Reshaping a minibinder against a Fis family transcriptional regulator

The minibinder covers the N-terminal stretch of a bacterial Fis family transcriptional regulator, where helices and loops mix hydrophobic side chains with charged ones, and it also reaches a loop much later in the chain. All structures and binding effects here are inferred by computation, not observed in experiments.

Target sequence: MKFRDPSDLATLDDFLDEEGIREEVTLRAVKSVIALQLQQAMKDQNLTRAAMAARMDTSRAQLNRVLDPDASNVTLDTLSRAARVLGHSLKVELV

Starting binder sequence: SSAIQEFLEKNPFMEALVIYVLKILTPEQKKKLLKKFTKDELKEMVENPEKYEKNPNIYVILILAAIFEAEGEPDELAEKIAKYVLGQ

Co-folded model of the target and the binder:
Amino acid sequence: MKFRDPSDLATLDDFLDEEGIREEVTLRAVKSVIALQLQQAMKDQNLTRAAMAARMDTSRAQLNRVLDPDASNVTLDTLSRAARVLGHSLKVELV
Amino acid sequence: SSAIQEFLEKNPFMEALVIYVLKILTPEQKKKLLKKFTKDELKEMVENPEKYEKNPNIYVILILAAIFEAEGEPDELAEKIAKYVLGQ
Repeated sequence: MKFRDPSDLATLDDFLDEEGIREEVTLRAVKSVIALQLQQAMKDQNLTRAAMAARMDTSRAQLNRVLDPDASNVTLDTLSRAARVLGHSLKVELV
Repeated sequence: SSAIQEFLEKNPFMEALVIYVLKILTPEQKKKLLKKFTKDELKEMVENPEKYEKNPNIYVILILAAIFEAEGEPDELAEKIAKYVLGQ
């Protein structure tokens, strides 16, 4: 009986590339993490969505998209502004 | 809680990645992913998650467990994977 070495098993990235969806999945995962981090920061500061939208000088609808893990059509500028209002900075790097 | 659940709690990007993969894979893509591994390999991964902690394939295990649960195909392996992933 032959066993494959764990390092020889197919990777998730390989599969996503084969199916042509790696970029889409990665983008959605990044946005979801940022949204959840912003929600947690608001919770830690006891900040309501109304107060957050006011501090960002944005609409409630735009804020809801920022905070929605499933909404991906949000600009980098908007995400960065949300982070700054909460005392954080958005780090972006090419790898 | 399982080692896999603890790993996901410490790695929110990885957790989000698994969740989104499960959301957008078609039933056919899920079957393709499942066929890349034998039942013996899946069982070994589920029973020995620490061997795979630093290996990207741990996400494959999590996805396969969720596929087994979502497809409703009962067998010993699917039940074990679901218990491992969901902390049941």

Target residues are always marked as such, and all others belong to the binder. Each candidate is made from the running best, initially the starting design, and its substitutions carry forward only if it takes over that role.

What happens with Lys36 to Arg? The lysine lies against target Phe15, forms a salt bridge with target Glu18 and hydrogen bonds through its backbone to target Arg4.

Prediction: The candidate scores below the starting design. Arginine keeps both polar interactions but leaves target Phe15, so the lost packing may be the cost.

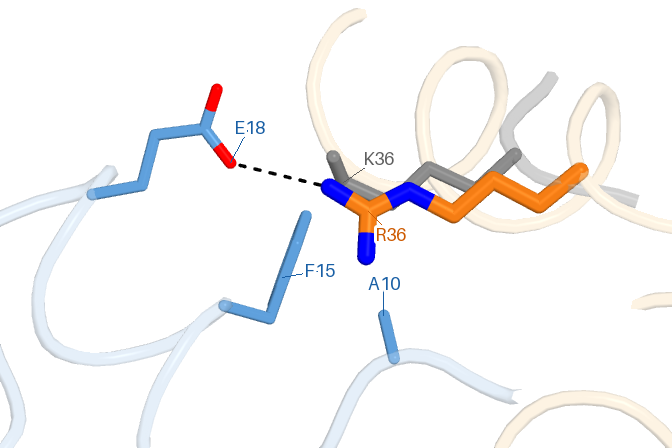
Lys36 to Arg beside target Ala10, Phe15 and Glu18, with the old side chain gray, the new one orange and target residues blue. Throughout, dashed lines are the polar contacts of just the one model drawn; some don't hold up in repeat predictions, and the text doesn't count them.

How does Leu17 to Gly fare, at a helix 2 position resting on target Ala29?

Prediction: It is predicted to be harmful. No reliable bound arrangement emerges. Glycine removes a hydrophobic side chain and tends to loosen helices, and either effect could be responsible.

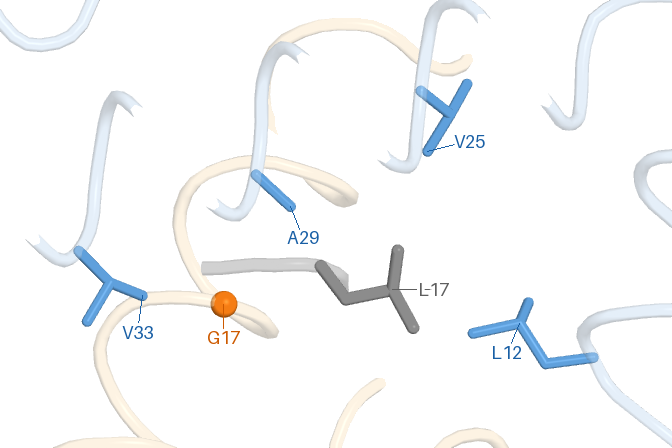
Leu17 to Gly, with target Leu12, Val25, Ala29 and Val33.

What about Lys32 to Glu, Glu41 to His and Tyr59 to Glu together? Lys32 pairs with target Glu19, Glu41 pairs with target Arg4, and Tyr59 touches target Leu12.

Prediction: The combination is predicted to be deleterious. The binder cannot be placed with confidence. Disrupted charge pairing is a plausible cause, although no single substitution can be blamed.

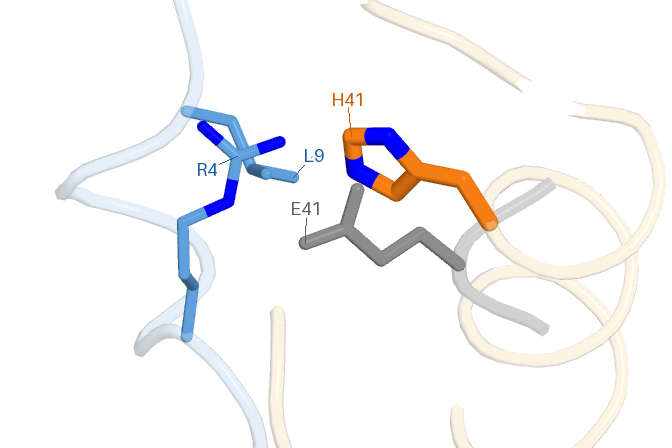
Glu41 to His, overlaid on the earlier pose, with target Arg4 and Leu9.

What follows from Leu33 to Met and Phe37 to Tyr, where the original residues contact target Phe15 and Leu9, respectively?

Prediction: The pair is predicted to be neutral. Both contacts persist, Met33 adds target Leu12, and Tyr37 hydrogen bonds to the backbone of target Ala10. Packing lost elsewhere, against target Val25 and Glu19, may offset these gains.

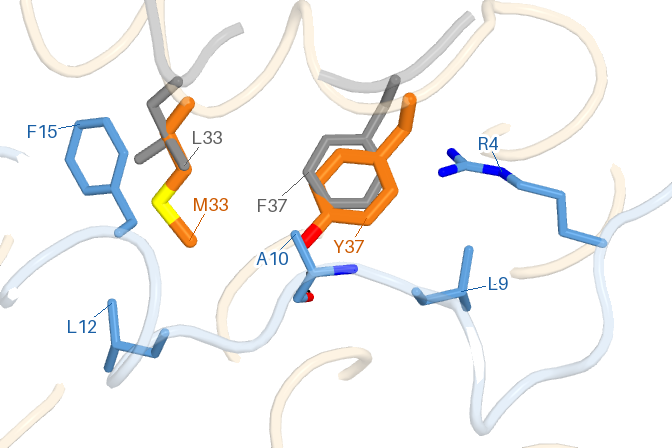
Leu33 to Met and Phe37 to Tyr, near target Leu9, Ala10, Leu12 and Phe15.

What do Val21 to Thr and Glu44 to Asp do? Val21 only grazes target Leu12 and Val25, and Glu44 has no lasting target contact.

Prediction: This candidate scores far above the starting design and becomes the running best. Thr21 also brushes target Leu16, Asp44 settles against target Phe3, and Ile24 gains target Glu24, while Phe13 loses target Val33. The new helix 4 contact may help, but these modest shifts do not fully explain so large a gain.

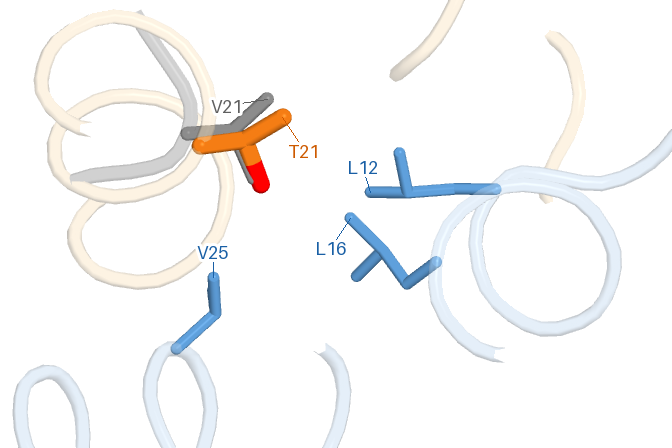
Val21 to Thr, with target Leu12, Leu16 and Val25.

How do Tyr52 to Gln, Val60 to Ser and Ile63 to Val compare? Tyr52 covers target Pro6 and Leu9, Val60 meets target Leu12, and Ile63 now has no steady partner on the target.

Prediction: They are predicted to be strongly deleterious. None of the new residues holds a target contact, and Lys36 loses target Ala10. Smaller, polar side chains at 52 and 60 probably cover this hydrophobic patch poorly.

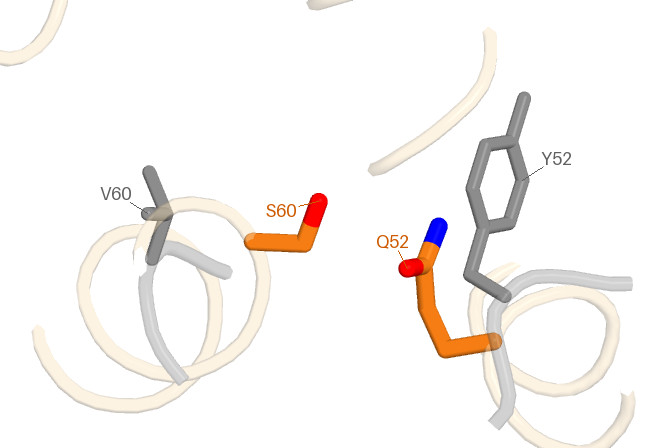
Tyr52 to Gln and Val60 to Ser, with the old binder overlaid on the new pose.

What is the effect of Gln29 to Lys, where the helix 3 glutamine touches and hydrogen bonds to target Glu19?

Prediction: It scores below the running best. Lysine stays against target Glu19 and forms a salt bridge, while Lys36 loses target Ala10. The local contacts look suitable and do not explain the decline.

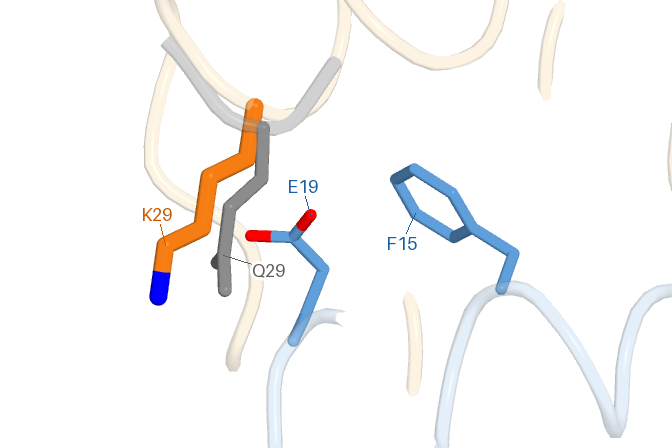
Gln29 to Lys, with target Phe15 and Glu19.

What comes of Ile61 to Thr, at a helix 6 position with no consistent target contact?

Prediction: The substitution is predicted to be beneficial and joins the running best. Thr61 nestles against target Thr11 and Leu12 and hydrogen bonds to the latter's backbone. Elsewhere, Asp40, Lys51 and Ile58 gain target Phe3, Pro6 and Ser7, respectively, while Leu17 loses target Val25. A small polar side chain probably suits this spot because it can both pack and bond to exposed backbone.

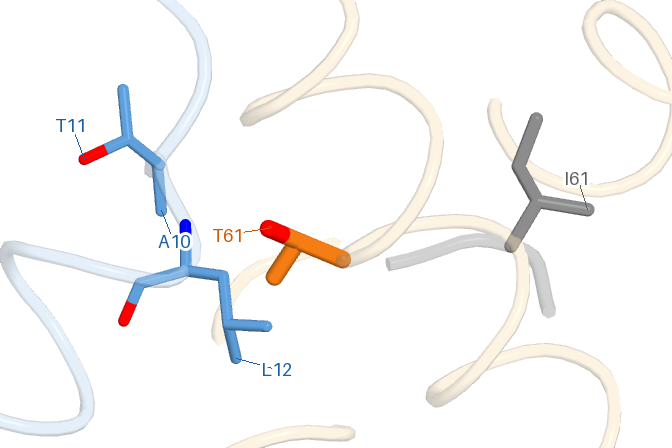
Ile61 to Thr near target Ala10, Thr11 and Leu12, with the old binder overlaid on the new pose.

What about Ala16 to Arg, Leu17 to Val and Phe37 to Leu? Ala16 and Leu17 share target Ala29, Leu17 also reaches target Leu12, and Phe37 sits on target Leu9.

Prediction: The set is predicted to be harmful. Arg16 spans target Ala29, Ser32 and Val33, with a hydrogen bond to that serine and a salt bridge to target Asp70. Leu37 keeps target Leu9, but Val17 makes only glancing contacts and Thr61 loses target Thr11. Looser packing may outweigh the added polar interactions.

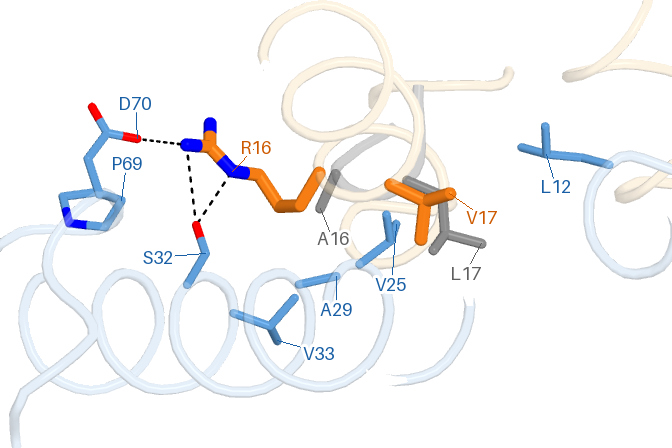
Ala16 to Arg and Leu17 to Val, near target Leu12, Ala29, Ser32 and Asp70.

How do Lys23 to Leu, Leu25 to Ala and Gln29 to Ile fare? The original residues engage target Asp70, Phe15 and Glu19, respectively.

Prediction: They are predicted to be harmless, and the running best stands. Positions 23 and 25 lose their contacts, including a salt bridge, while Ile29 lies across target Phe15, Glu19 and Ile21. Its broader packing may compensate.

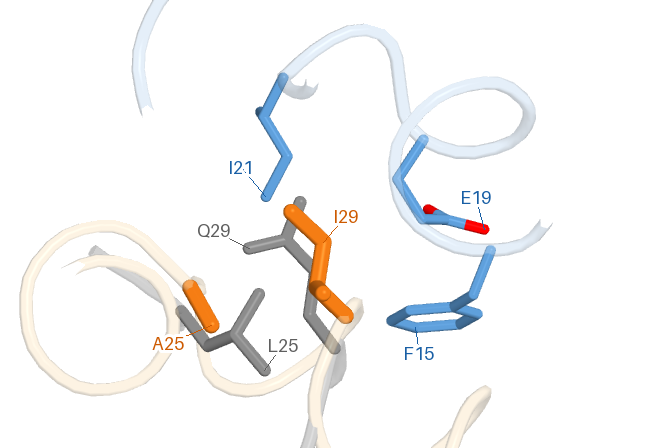
Leu25 to Ala and Gln29 to Ile, with target Phe15, Glu19 and Ile21.

What happens with Ala16 to Gly and Leu33 to Thr, given that Ala16 touches target Ala29 and Leu33 touches target Phe15?

Prediction: The candidate scores far below the running best. Gly16 scarcely reaches target Ala29, although Thr33 retains target Phe15. Asn57 loses hydrogen bonds to the backbone of target Leu12 and Asp13, and Ile58 loses target Ser7. Both replacements are poorer helix formers, which may unsettle the wider interface.

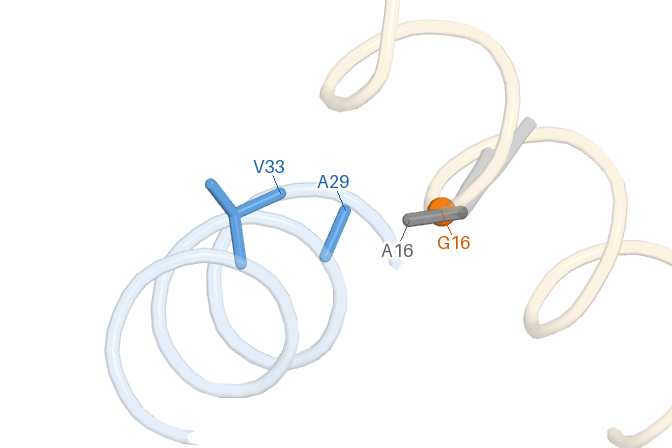
Ala16 to Gly, with target Ala29 and Val33.

And Gln29 to Thr with Leu33 to Phe? Gln29 hydrogen bonds to target Glu19, while Leu33 leans on target Phe15.

Prediction: This pair is predicted to be very harmful. Thr29 trades target Glu19 for target Phe15, and Phe33 contacts target Leu12 and Phe15. Asn57 loses packing against target Thr11 and hydrogen bonds to target Leu12, perhaps because the bulkier ring shifts that segment.

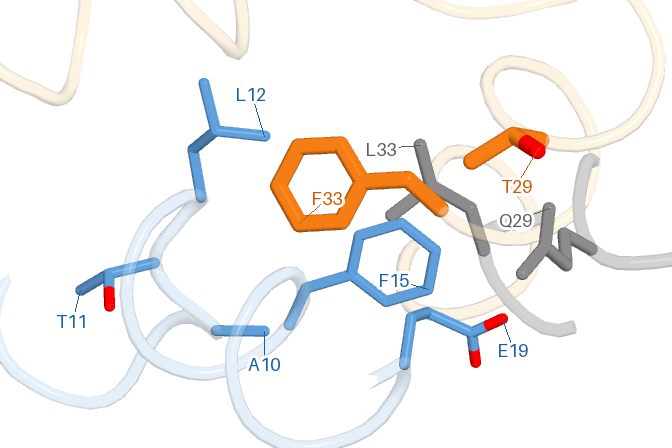
Gln29 to Thr and Leu33 to Phe, near target Thr11, Leu12, Phe15 and Glu19.

What does Lys32 to Tyr do, where the lysine runs along target Phe15 and pairs with target Glu19?

Prediction: It is predicted to be strongly deleterious. Tyrosine keeps the packing but not the salt bridge, and Lys36 also loses its bridge to target Glu18. Helix 2 contacts rearrange, and Asn57 leaves target Thr11. Positive charge likely matters at 32, consistent with the earlier candidate carrying glutamate there.

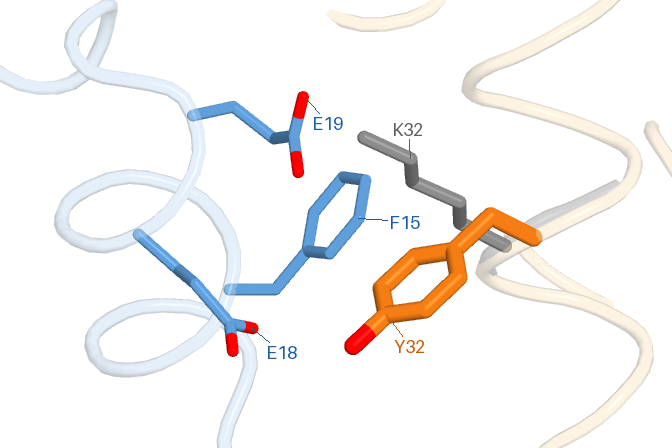
Lys32 to Tyr, with target Phe15, Glu18 and Glu19.

What results from Thr21 to Tyr and Ile58 to Trp? Thr21 lightly touches target Leu12, Leu16 and Val25, while Ile58 fits against target Ser7, Leu9 and Thr11.

Prediction: The pair scores far below the running best. Tyr21 presses against target Leu12, Val25 and Ala29, and Leu17 gains target Val33, but Trp58 holds no target contact. Phe13 and Ala16 lose target Ala29, and Phe13 also loses target Val30. The large rings may disturb how the helices sit.

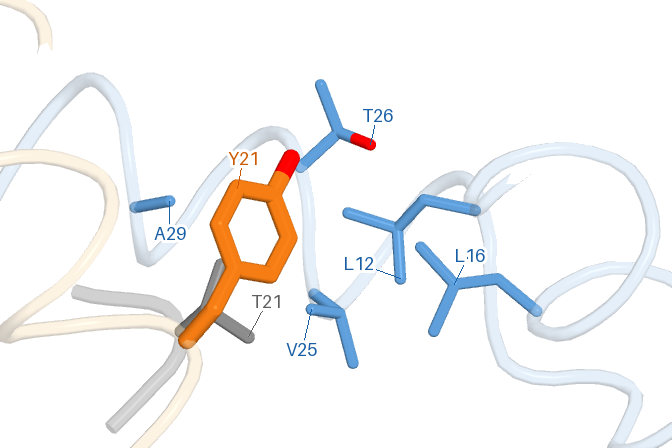
Thr21 to Tyr near target Leu12, Val25 and Ala29, with the old binder overlaid on the new pose.

What about Leu22 to Ser, Gln29 to Lys and Ala82 to Lys? Of the original residues, only Gln29 has a steady partner, target Glu19.

Prediction: The combination is predicted to be helpful and becomes the running best. Lys29 forms a salt bridge with target Glu19. Thr21, Leu25 and Leu62 gain packing against target Leu16, Ile21 and Leu9, respectively, while some contacts with target Phe15 and Leu12 disappear. Since Lys29 alone scores below an earlier running best, the gain probably depends on its companions or on Thr61, acquired in between.

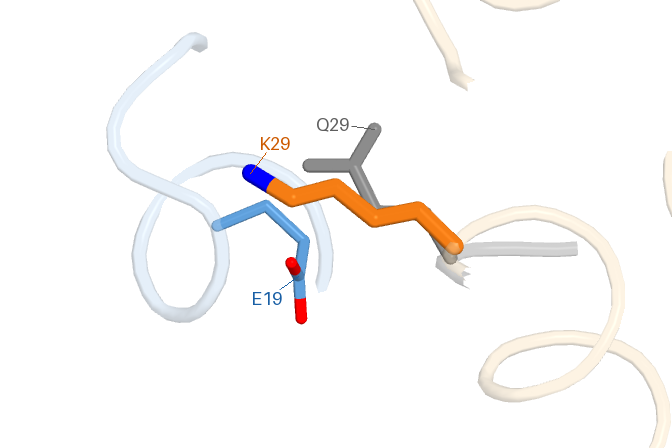
Gln29 to Lys, with target Glu19.

How does Ile58 to Met fare, replacing a residue that contacts target Ser7, Leu9 and Thr11?

Prediction: It is predicted to be neutral. Methionine covers target Pro6 and Leu9, Phe13 gains target Val33, and Leu62 loses target Leu9. The flexible side chain seems to exchange one set of contacts for a comparable one.

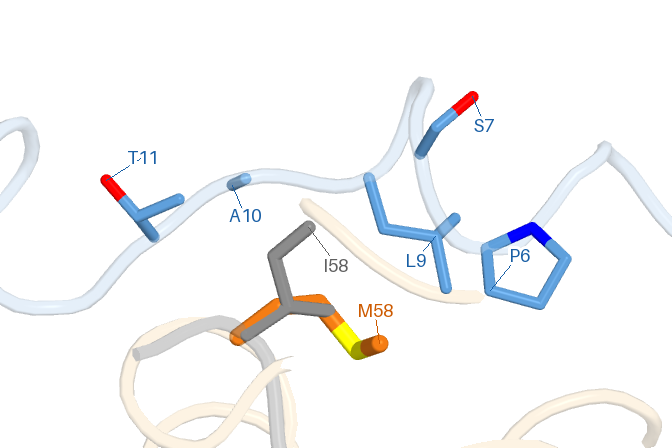
Ile58 to Met, near target Pro6, Ser7, Leu9 and Thr11.

What follows from Asp40 to Pro, Glu41 to Ala and Leu62 to Asp? Asp40 touches target Phe3, Glu41 pairs with target Arg4, and Leu62 meets target Leu9.

Prediction: Together they are predicted to be very harmful. No dependable complex emerges. Possible causes include the missing salt bridge, a proline in helix 4 and a charge placed at a hydrophobic contact.

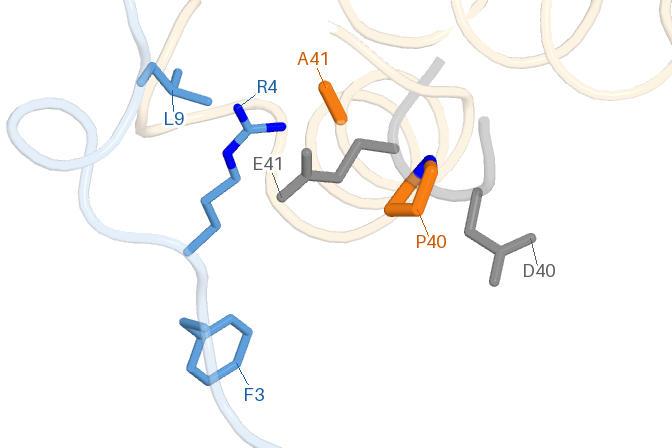
Asp40 to Pro and Glu41 to Ala, with target Phe3, Arg4 and Leu9.

What do Lys29 to Arg and Asp44 to Glu do, where Lys29 pairs with target Glu19 and Asp44 rests on target Phe3?

Prediction: The candidate scores below the running best. Both contacts survive, and Arg29 adds a hydrogen bond to the backbone of target Glu19. However, Thr21 loses target Leu16, and Ile24 and Leu25 lose target Ile21, suggesting that the longer side chains cost packing elsewhere.

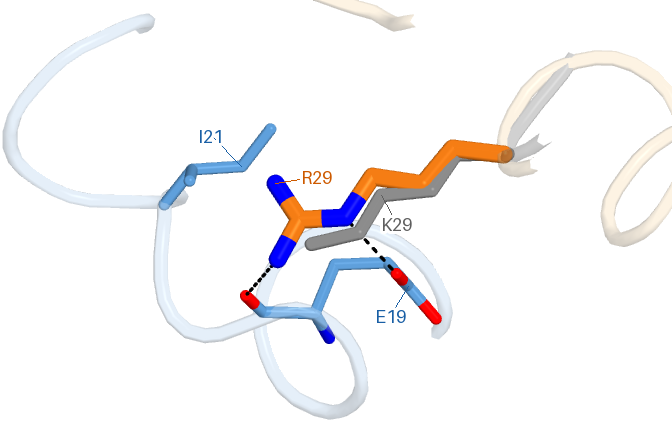
Lys29 to Arg, with target Glu19 and Ile21.

What happens with Lys39 to Pro and Thr61 to Asn? Lys39 has no regular target contact, while Thr61 touches target Thr11 and Leu12 and bonds to the latter's backbone.

Prediction: The pair is predicted to be neutral. Pro39 likewise holds no contact. Asn61 keeps the packing and bonds instead to the backbone of target Ala10 and Thr11, apparently filling the same role as threonine.

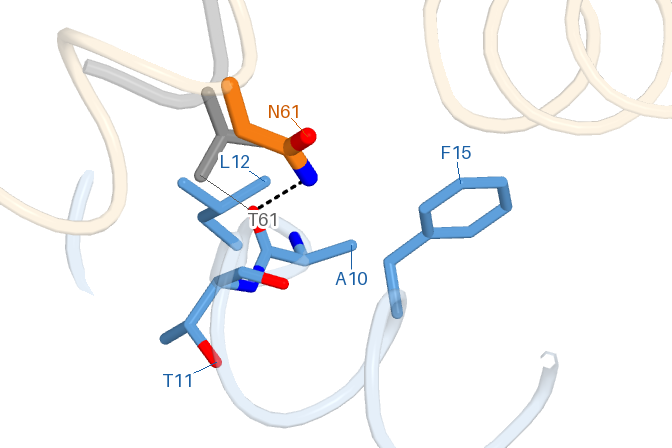
Thr61 to Asn, near target Ala10, Thr11 and Leu12.

The best design overall carries Val21 to Thr, Leu22 to Ser, Gln29 to Lys, Glu44 to Asp, Ile61 to Thr and Ala82 to Lys. It scores far above the start, and its interface is predicted with confidence.

Final binder sequence: SSAIQEFLEKNPFMEALVIYTSKILTPEKKKKLLKKFTKDELKDMVENPEKYEKNPNIYVTLILAAIFEAEGEPDELAEKIKKYVLGQ

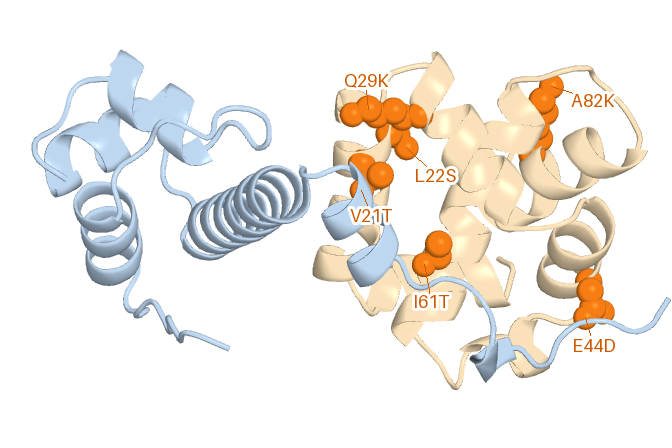
The whole final complex, with the target pale blue, the binder pale orange and side chains that differ from the start as orange spheres.

The predictions favor close hydrophobic coverage of this target: Phe13, Ala16, Leu17 and Tyr20 around target Ala29, a leucine or methionine at 33 against target Phe15, and Phe37, Tyr52, Ile58, Val60 and Leu62 over target Pro6, Leu9 and Leu12. At 61 they favor a small polar residue that bonds to the target backbone, with threonine the only gain isolated by a single substitution. Thr21 and Asp44 are favored as a pair, and Lys29 only in combination.

They also favor complementary charges, with lysines at 32 and 36 facing target Glu19 and Glu18 and, less certainly, Glu41 facing target Arg4. They disfavor glycine at 16 or 17, large rings at 21, 33 or 58, and polar replacements at the hydrophobic contacts, although most of these warnings rest on grouped substitutions. An added salt bridge or hydrogen bond is not expected to improve binding reliably when packing is lost along with it.